Swaps in an antibody Fv against bacterial ribosomal protein bS16

The target was the bacterial small ribosomal subunit protein bS16: MAVRIRFARHGRKKSPFYRLVVADSRSPRDGKFIELIGTYNPMTDPAELKVNEERALYWLKQGATPSDTARAVLKKTGVWEKFEAEKA

The starting Fv, numbered sequentially along its heavy (HC) and light (LC) chains, was: VH: QVQLVQSGAEMKKPGSSVKVSCKASGGTFDKHAYDWVRQAPGQGLEWMGGILPSRGTTKYAEKFQGRLTITADRATNTAYMELSSLRFEDTAIYYCARGRGTSPSSSSAGYWGQGTLVTVSS VL: DIVMTQSPLSLPVTPGEPASISCRSNQSLKDPEAAGSLNWYLQRPGQSPQVLIYFFELLAPGVPDRFSGSGSGTDFTLKISRVEAEDVGVYYCMQSLGSTPTFGPGTKVDIK

Predicted structure:
Amino acid sequence: MAVRIRFARHGRKKSPFYRLVVADSRSPRDGKFIELIGTYNPMTDPAELKVNEERALYWLKQGATPSDTARAVLKKTGVWEKFEAEKA
Amino acid sequence: QVQLVQSGAEMKKPGSSVKVSCKASGGTFDKHAYDWVRQAPGQGLEWMGGILPSRGTTKYAEKFQGRLTITADRATNTAYMELSSLRFEDTAIYYCARGRGTSPSSSSAGYWGQGTLVTVSS
Amino acid sequence: DIVMTQSPLSLPVTPGEPASISCRSNQSLKDPEAAGSLNWYLQRPGQSPQVLIYFFELLAPGVPDRFSGSGSGTDFTLKISRVEAEDVGVYYCMQSLGSTPTFGPGTKVDIK
Repeated sequence: MAVRIRFARHGRKKSPFYRLVVADSRSPRDGKFIELIGTYNPMTDPAELKVNEERALYWLKQGATPSDTARAVLKKTGVWEKFEAEKA
Repeated sequence: QVQLVQSGAEMKKPGSSVKVSCKASGGTFDKHAYDWVRQAPGQGLEWMGGILPSRGTTKYAEKFQGRLTITADRATNTAYMELSSLRFEDTAIYYCARGRGTSPSSSSAGYWGQGTLVTVSS
Repeated sequence: DIVMTQSPLSLPVTPGEPASISCRSNQSLKDPEAAGSLNWYLQRPGQSPQVLIYFFELLAPGVPDRFSGSGSGTDFTLKISRVEAEDVGVYYCMQSLGSTPTFGPGTKVDIK
């Protein structure tokens, strides 16, 4: 069973809102997920990005594979660098 | 409601300098990076450099190193670029663009000014 | 610097039909040491560029959901599910790997 970290889209036409989720790789992109670990609201200025660092690190250490989009966002927040530094 | 308003068109001679302004409104000036991108007639987009006003840190594309100076005035919410030793090939529309983050290395260039045409001719 | 290419460079389209634009980088944007980002911009005739897509696939505010981005590594695609007349202009991809952003050469989309 493969576990992914990816964005799921919510919100309305032209007003996107994203959830950063942990999900089974077999789940549809915007379907059921295991855990909500963050949100991205591009409608605010500055754009609002919230990541639960502890839960993101936990799932990364368990071998969850982020999408390219999720990795770029995790790097922007510093979570990815912290994961790399703690990897043994 | 974020707006970037640039200074007007300029006619310049080779060897002179030009300074273009970019006044930001509708947001928080010092929470974002500001980039300068130019477009020669009939050509694509070329990133020139950027500034993070909160830290005063700048970054320049290598080809402009030594000729380009980017500054910001936090009191007036205005970013500036100054390009010296102008050549004919510097004829272009110069855009300022604002990121959505606090780093000059931000990937976003999310809001753009109206552009400033700089024409270099004898 | 990372070189970006696009294909096609010119794309005649019929309103109501789908369209697809390809973008390639000469280096992987997946590098674990320096995760890259890929954005898409539209420049309509006589206008400044506007952002369509952030971070490979995330729609910018105000952008209709007929636009979508996909791809990874070195190969990326912008799709328009049904072209409308307002979609005419030049489409640019741009990479940002934390140092120098670079743009693709552009794809000019015109109505046939």

Nothing was measured at the bench, so all structures and effects on binding are a model's predictions.

The first design combined LC E33N and LC Y54V. LC E33 had grazed the target's K75, while LC Y54, in the framework, had no lasting contact. The pair was expected to enhance affinity and became the incumbent, the base for further swaps. LC N33 still grazed K75, and LC V54 just reached Y40 (residues without a chain label are the target's). Such faint contacts did not explain the gain.

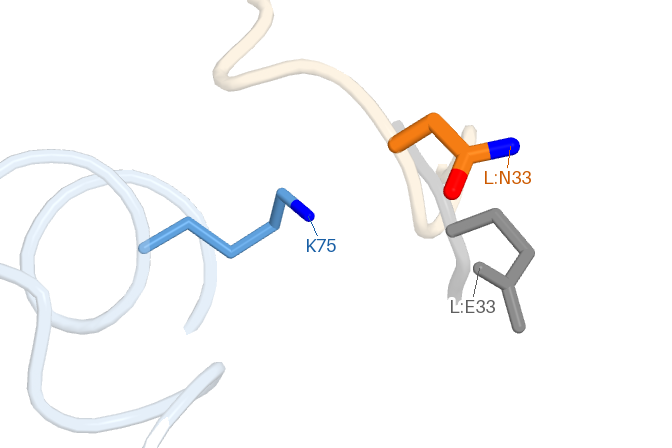
LC E33N beside K75, with the old side chain gray, the new one orange and the target blue. Only one of the repeated predictions is pictured each time, with dashes for its possible hydrogen bonds; the description keeps to bonds found in a majority of the models.

Next came HC S106D and LC F56M. The serine, in CDR-H3, had no steady partner, and the phenylalanine, in CDR-L2, lay against the helical residues D68 and T69. These swaps were predicted to enhance affinity and were kept. LC M56 preserved the packing, HC D106 brushed K76, and LC D65 gained a salt bridge to R9. Better charge pairing may have helped, though neither swap was tested alone.

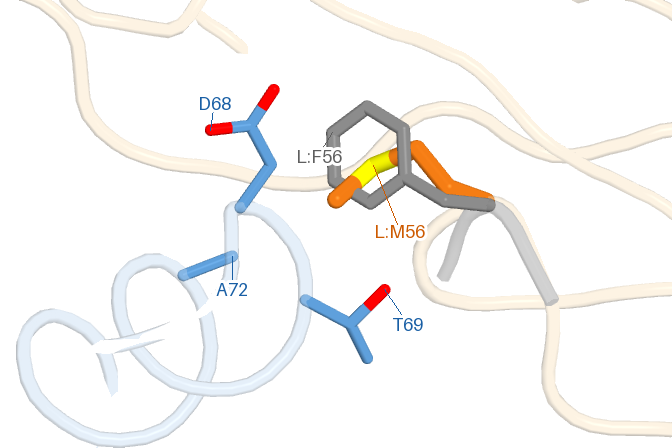
LC F56M with target D68, T69 and A72.

HC R100K, LC K30L and LC A34S were tried together. HC R100 had hydrogen-bonded to the backbone of P42 and A47. In CDR-L1, LC K30 had packed on D68 and made a backbone hydrogen bond to R71, and LC A34 had made one to K75. The expected effect was to reduce affinity, so the incumbent stayed. The D68 and K75 contacts survived, but the R71 bond went and HC K100 only skimmed P46 and A47. Lysine lacks arginine's broad hydrogen-bonding head, which may account for part of the loss.

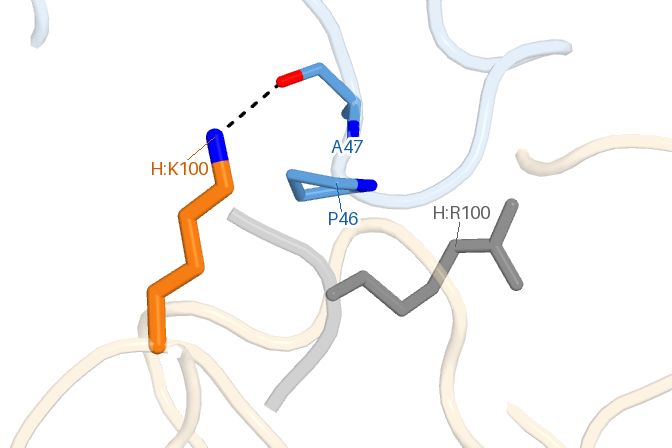
HC R100K near target P46 and A47, with the old binder laid onto the new pose.

LC F55H and LC L58P both altered CDR-L2. The phenylalanine had rested on A72, V73 and K76, its backbone bonded to T69, while the leucine sat among F7, Y18, Y40 and T69. The combination was expected to reduce affinity sharply and was dropped. It could not be placed reliably on the target. Plausibly, a polar ring and a backbone-constraining proline together disrupted the hydrophobic center of the interface.

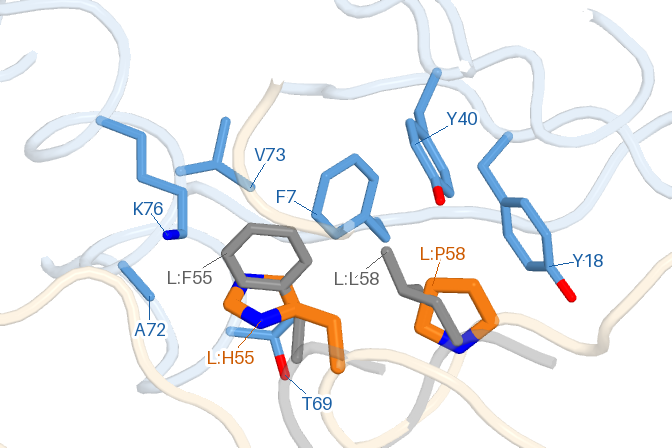
LC L58P and LC F55H with target F7, Y18, Y40, T69, A72, V73 and K76.

LC K30L returned with HC S108D and LC D31E. LC K30 had contacted D68 and R71, the backbone of LC D31 had bonded to K75, and HC S108 had no regular contact. Predicted to enhance affinity, this design became the incumbent. LC L30 kept the D68 packing, LC E31 only grazed K75, and HC D108 stayed unengaged. Elsewhere HC D106 formed a salt bridge with K76, while HC R100 lost its bond to A47. Added negative charge may have suited this lysine-bearing helix, but the credit could not be divided.

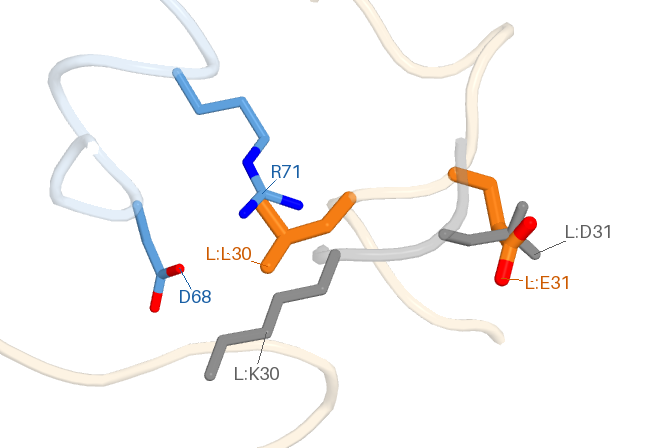
LC K30L and LC D31E with target D68 and R71.

Another design carried LC F55D, LC L59F and LC P61G. LC F55 had covered A72, V73 and K76, the backbone of LC L59 had bonded to Y18, and LC P61 had lain against P42 and M43. A large reduction in affinity was expected. No dependable pose emerged, but putting a carboxylate on a nonpolar patch and trading rigid proline for flexible glycine were both likely costs.

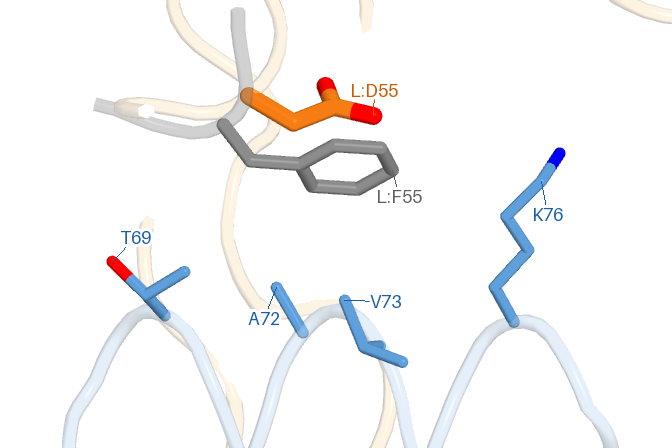
LC F55D laid onto the earlier design's pose, with target T69, A72, V73 and K76.

HC T102H was paired with LC L58Y. The threonine had packed along Y40, A47, E48 and L49, and the leucine occupied the pocket of F7, Y18, Y40 and T69. Together they were expected to reduce affinity greatly, and the binding pose became uncertain. Larger, partly polar rings may have fitted poorly around Y40.

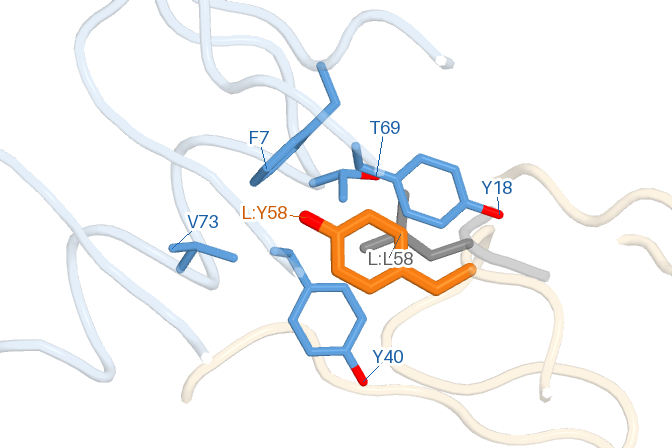
LC L58Y with target F7, Y18, Y40, T69 and V73.

LC L58W came with LC L30K and LC N33D, replacing the pocket leucine, the leucine on D68 and the asparagine at the edge of K75. This set was predicted to reduce affinity. The tryptophan kept the pocket contacts and reached V73, but LC F55 lost its backbone bond to T69 and LC M56 left D68. LC K30 found no steady partner, and LC D33 still grazed K75. The bulky indole may have displaced CDR-L2, at a cost that new HC contacts with D45 and P46 did not repay.

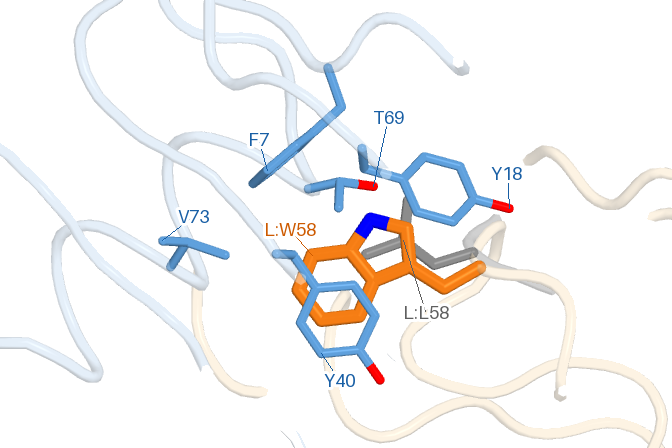
LC L58W among target F7, Y18, Y40, T69 and V73.

HC G101L and LC A34S replaced a glycine that brushed P46 and A47 and an alanine that brushed K75. Affinity was expected to remain about the same, and the incumbent was retained. LC S34 behaved much like the alanine. HC L101 packed on A47, but HC T102 shifted from A47 and L49 to P46, so gains and losses may have cancelled.

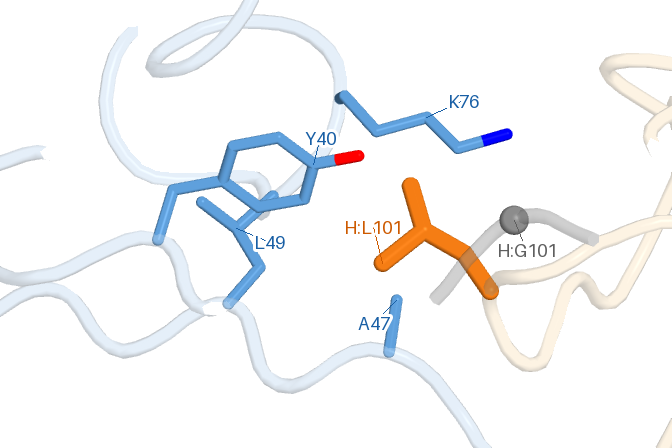
HC G101L with target Y40, A47, L49 and K76.

The following design joined HC R98K to LC G36D. The arginine had formed a salt bridge with D45, and the glycine had lightly touched A72. The swaps were expected to reduce affinity. LC D36 packed on A72 and K75 and made a salt bridge to the latter, but HC K98 lost hold of D45. This suggested that positive charge alone could not replace arginine's reach and geometry, although the aspartate may have had its own cost.

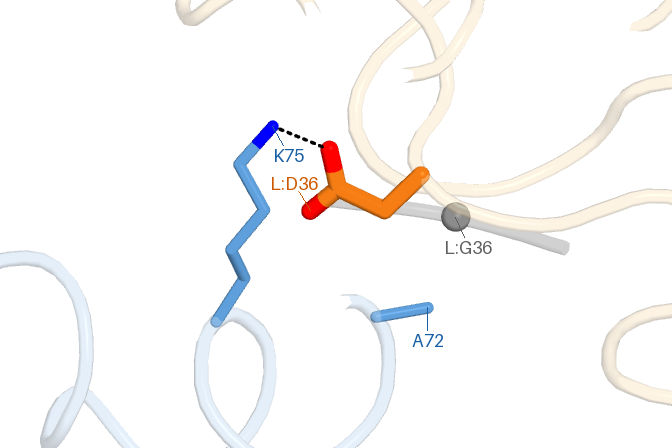
LC G36D beside target A72 and K75.

LC A34V and LC P61T replaced the alanine bordering K75 and the proline resting on P42 and M43. The prediction was for greatly reduced affinity. LC V34 remained peripheral, while LC T61 kept M43 and exchanged packing on P42 for a hydrogen bond to its backbone. Proline's shape and stiffness may have been worth more than that bond.

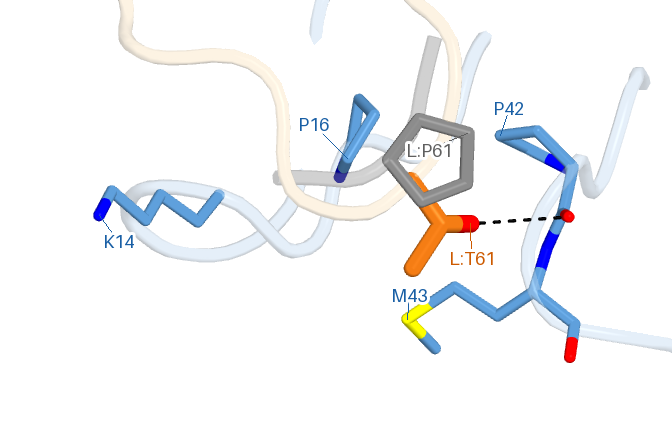
LC P61T with target K14, P16, P42 and M43.

LC L58Y reappeared alongside LC N33S. The leucine had nestled against F7, Y18, Y40 and T69, and the asparagine had only just reached K75. This pairing was expected to reduce affinity steeply, and it yielded no trustworthy pose. A similar result with two different companions cast suspicion on the tyrosine, whose long ring and hydroxyl may have been hard to accommodate in the pocket.

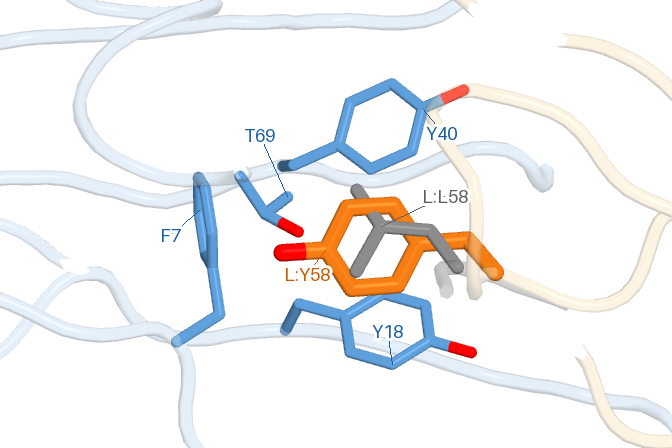
LC L58Y with target F7, Y18, Y40 and T69.

LC P61F was then combined with HC K31N and LC E31Y. The proline had packed on P42 and M43, the glutamate had skimmed K75, and the lysine, in CDR-H1, had no stable contact. These swaps, too, were expected to reduce affinity markedly. HC N31 and LC Y31 gained nothing, LC F61 held only M43, and the bridge from LC D65 to R9 disappeared. A larger hydrophobic ring apparently did not substitute for proline.

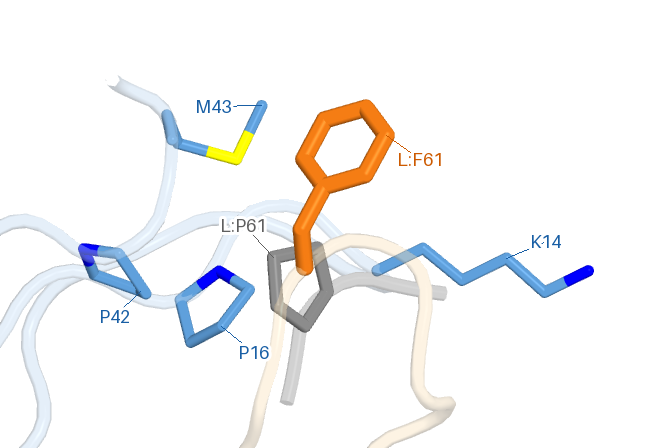
LC P61F with target K14, P16, P42 and M43.

HC H32I, LC L58M and LC P61Q made up the next design. The histidine had leaned on P46, the leucine had filled its pocket, and the proline had covered P42 and M43. Predicted affinity fell far below the incumbent's. HC I32 still packed on P46, but LC M58 lost T69 while keeping the three aromatics, and LC Q61 lost P42. Two flexible side chains probably gave CDR-L2 a looser fit.

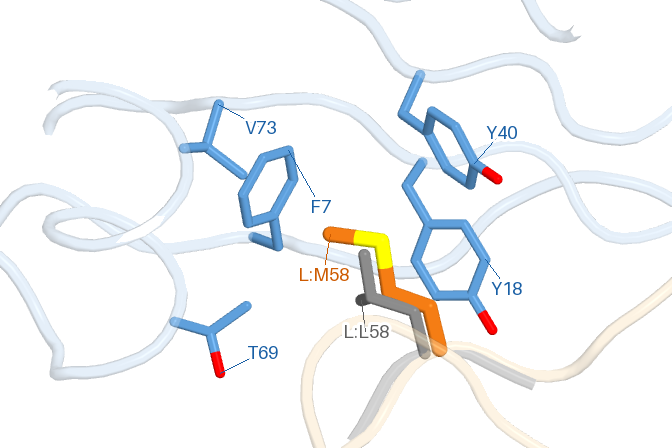
LC L58M with target F7, Y18, Y40, T69 and V73.

LC G36A and LC L58I added a methyl to the glycine beside A72 and exchanged the leucine among F7, Y18, Y40 and T69 for its isomer. They were expected to reduce affinity severely. The pose was too uncertain to read contacts from. Isoleucine branches closer to the backbone and may have had the wrong shape for the pocket, though crowding by the alanine could not be excluded.

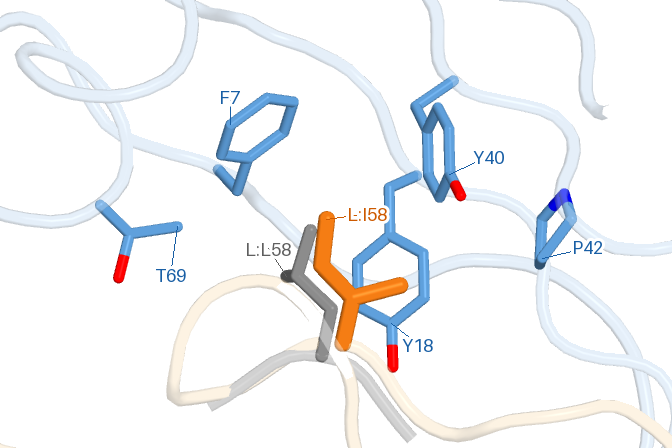
LC L58I with target F7, Y18, Y40, P42 and T69.

HC R100I was tried with LC L59R. In the incumbent, the arginine touched P42 and A47 only lightly, and the leucine's backbone bonded to Y18. A large drop in affinity was predicted. HC I100 skimmed Y40 and A47. LC R59 kept the backbone bond and packed on P16, but it sat close to R9, and the bridge from LC D65 to R9 was lost. Repulsion between the two arginines was a likely contributor.

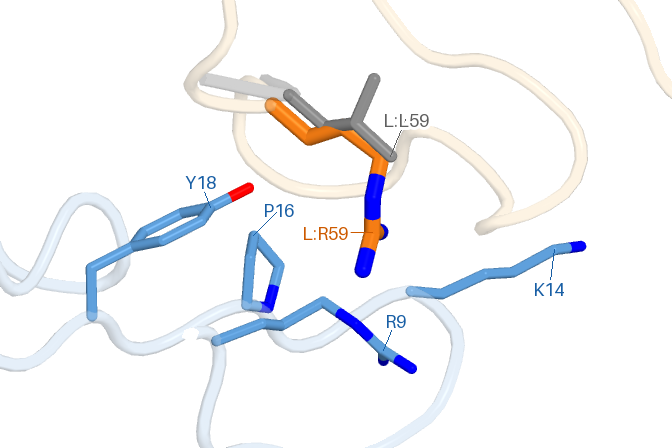
LC L59R with target R9, K14, P16 and Y18.

LC L58I and LC L59R then appeared together, replacing the pocket leucine and its neighbor bonded to Y18. This design was expected to reduce affinity greatly, leaving the incumbent in place. With no reliable pose, the reason could only be inferred, but a poor pocket fit and positive charge near R9 would agree with the earlier designs carrying each swap.

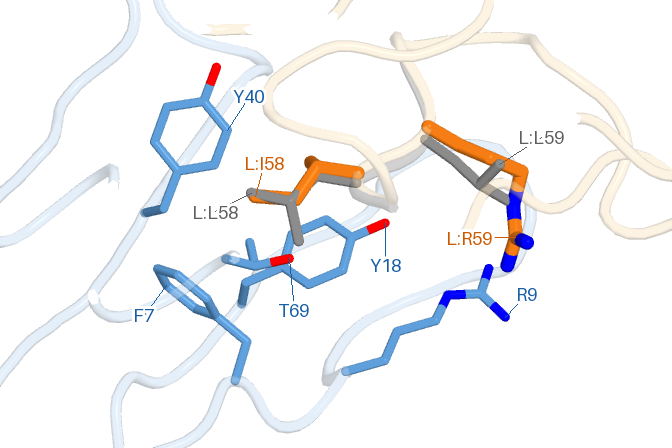
LC L58I and LC L59R with target F7, R9, Y18, Y40 and T69.

HC T102P came with LC P32S. The threonine had lain along Y40, A47, E48 and L49, and the proline had made a backbone hydrogen bond to K75. The pair was expected to enhance affinity and was carried forward. HC P102 kept A47 and L49, gave up Y40 and E48, and reached K76. LC S32 retained the K75 bond, LC A35 now packed on K76, and HC R100 regained its backbone bond to A47. Proline may have steadied CDR-H3 while serine let CDR-L1 settle against the helix, but their effects were not separated.

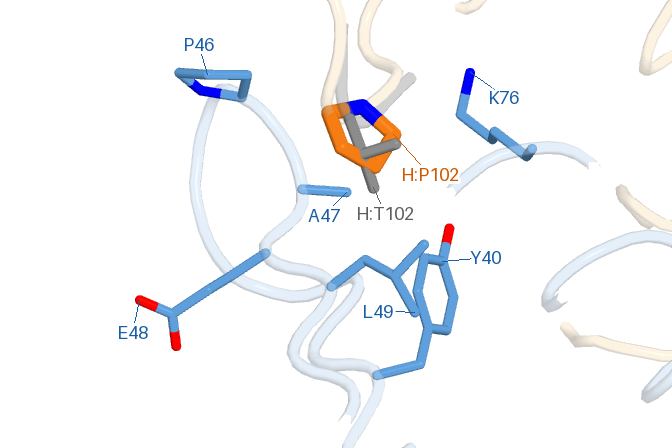
HC T102P with target Y40, P46, A47, E48, L49 and K76.

That design was the best overall, with predicted affinity far above that of the starting Fv. It carried HC T102P, S106D and S108D, together with LC K30L, D31E, P32S, E33N, Y54V and F56M, and its interface was modelled with confidence.

Its sequence was: VH: QVQLVQSGAEMKKPGSSVKVSCKASGGTFDKHAYDWVRQAPGQGLEWMGGILPSRGTTKYAEKFQGRLTITADRATNTAYMELSSLRFEDTAIYYCARGRGPSPSDSDAGYWGQGTLVTVSS VL: DIVMTQSPLSLPVTPGEPASISCRSNQSLLESNAAGSLNWYLQRPGQSPQVLIVFMELLAPGVPDRFSGSGSGTDFTLKISRVEAEDVGVYYCMQSLGSTPTFGPGTKVDIK

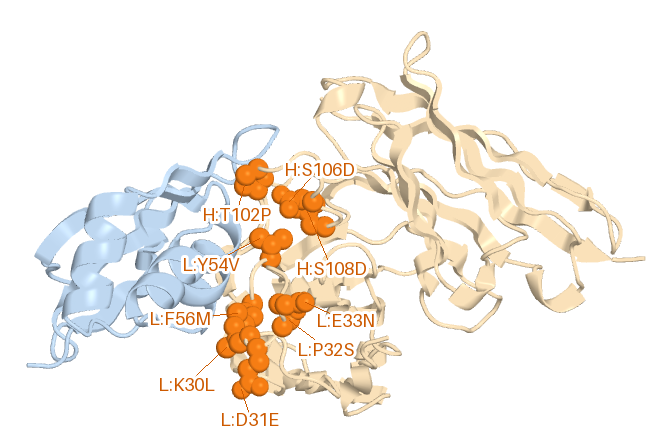
The whole final complex, with the target pale blue, the binder pale orange and the side chains that differ from the start as orange spheres.

Taken together, the predictions favored a binder anchored by CDR-L2, with leucine at LC 58 among F7, Y18, Y40 and T69, phenylalanine at LC 55 over A72, V73 and K76, and proline at LC 61 against P42 and M43. Every design that changed one of these was expected to reduce affinity, although each carried other swaps as well. Around that core, LC M56 packed on D68 and T69, LC E57 hydrogen-bonded to T69, and the backbones of LC L59 and LC G62 held Y18 and K14.

At the rim, the predictions favored matched charges, with arginine at HC 98 for D45 and aspartates at HC 106 for K76 and LC 65 for R9. They also favored arginine at HC 100 along the backbone of P42 and A47, and proline at HC 102 when paired with serine at LC 32. CDR-L1 positions 30 to 33 left more room for change. What the predictions disfavored was polar residues at LC 55, bulkier or differently shaped side chains at LC 58, loss of the LC 61 proline, positive charge at LC 59 beside R9, and lysine as a stand-in for either CDR-H3 arginine.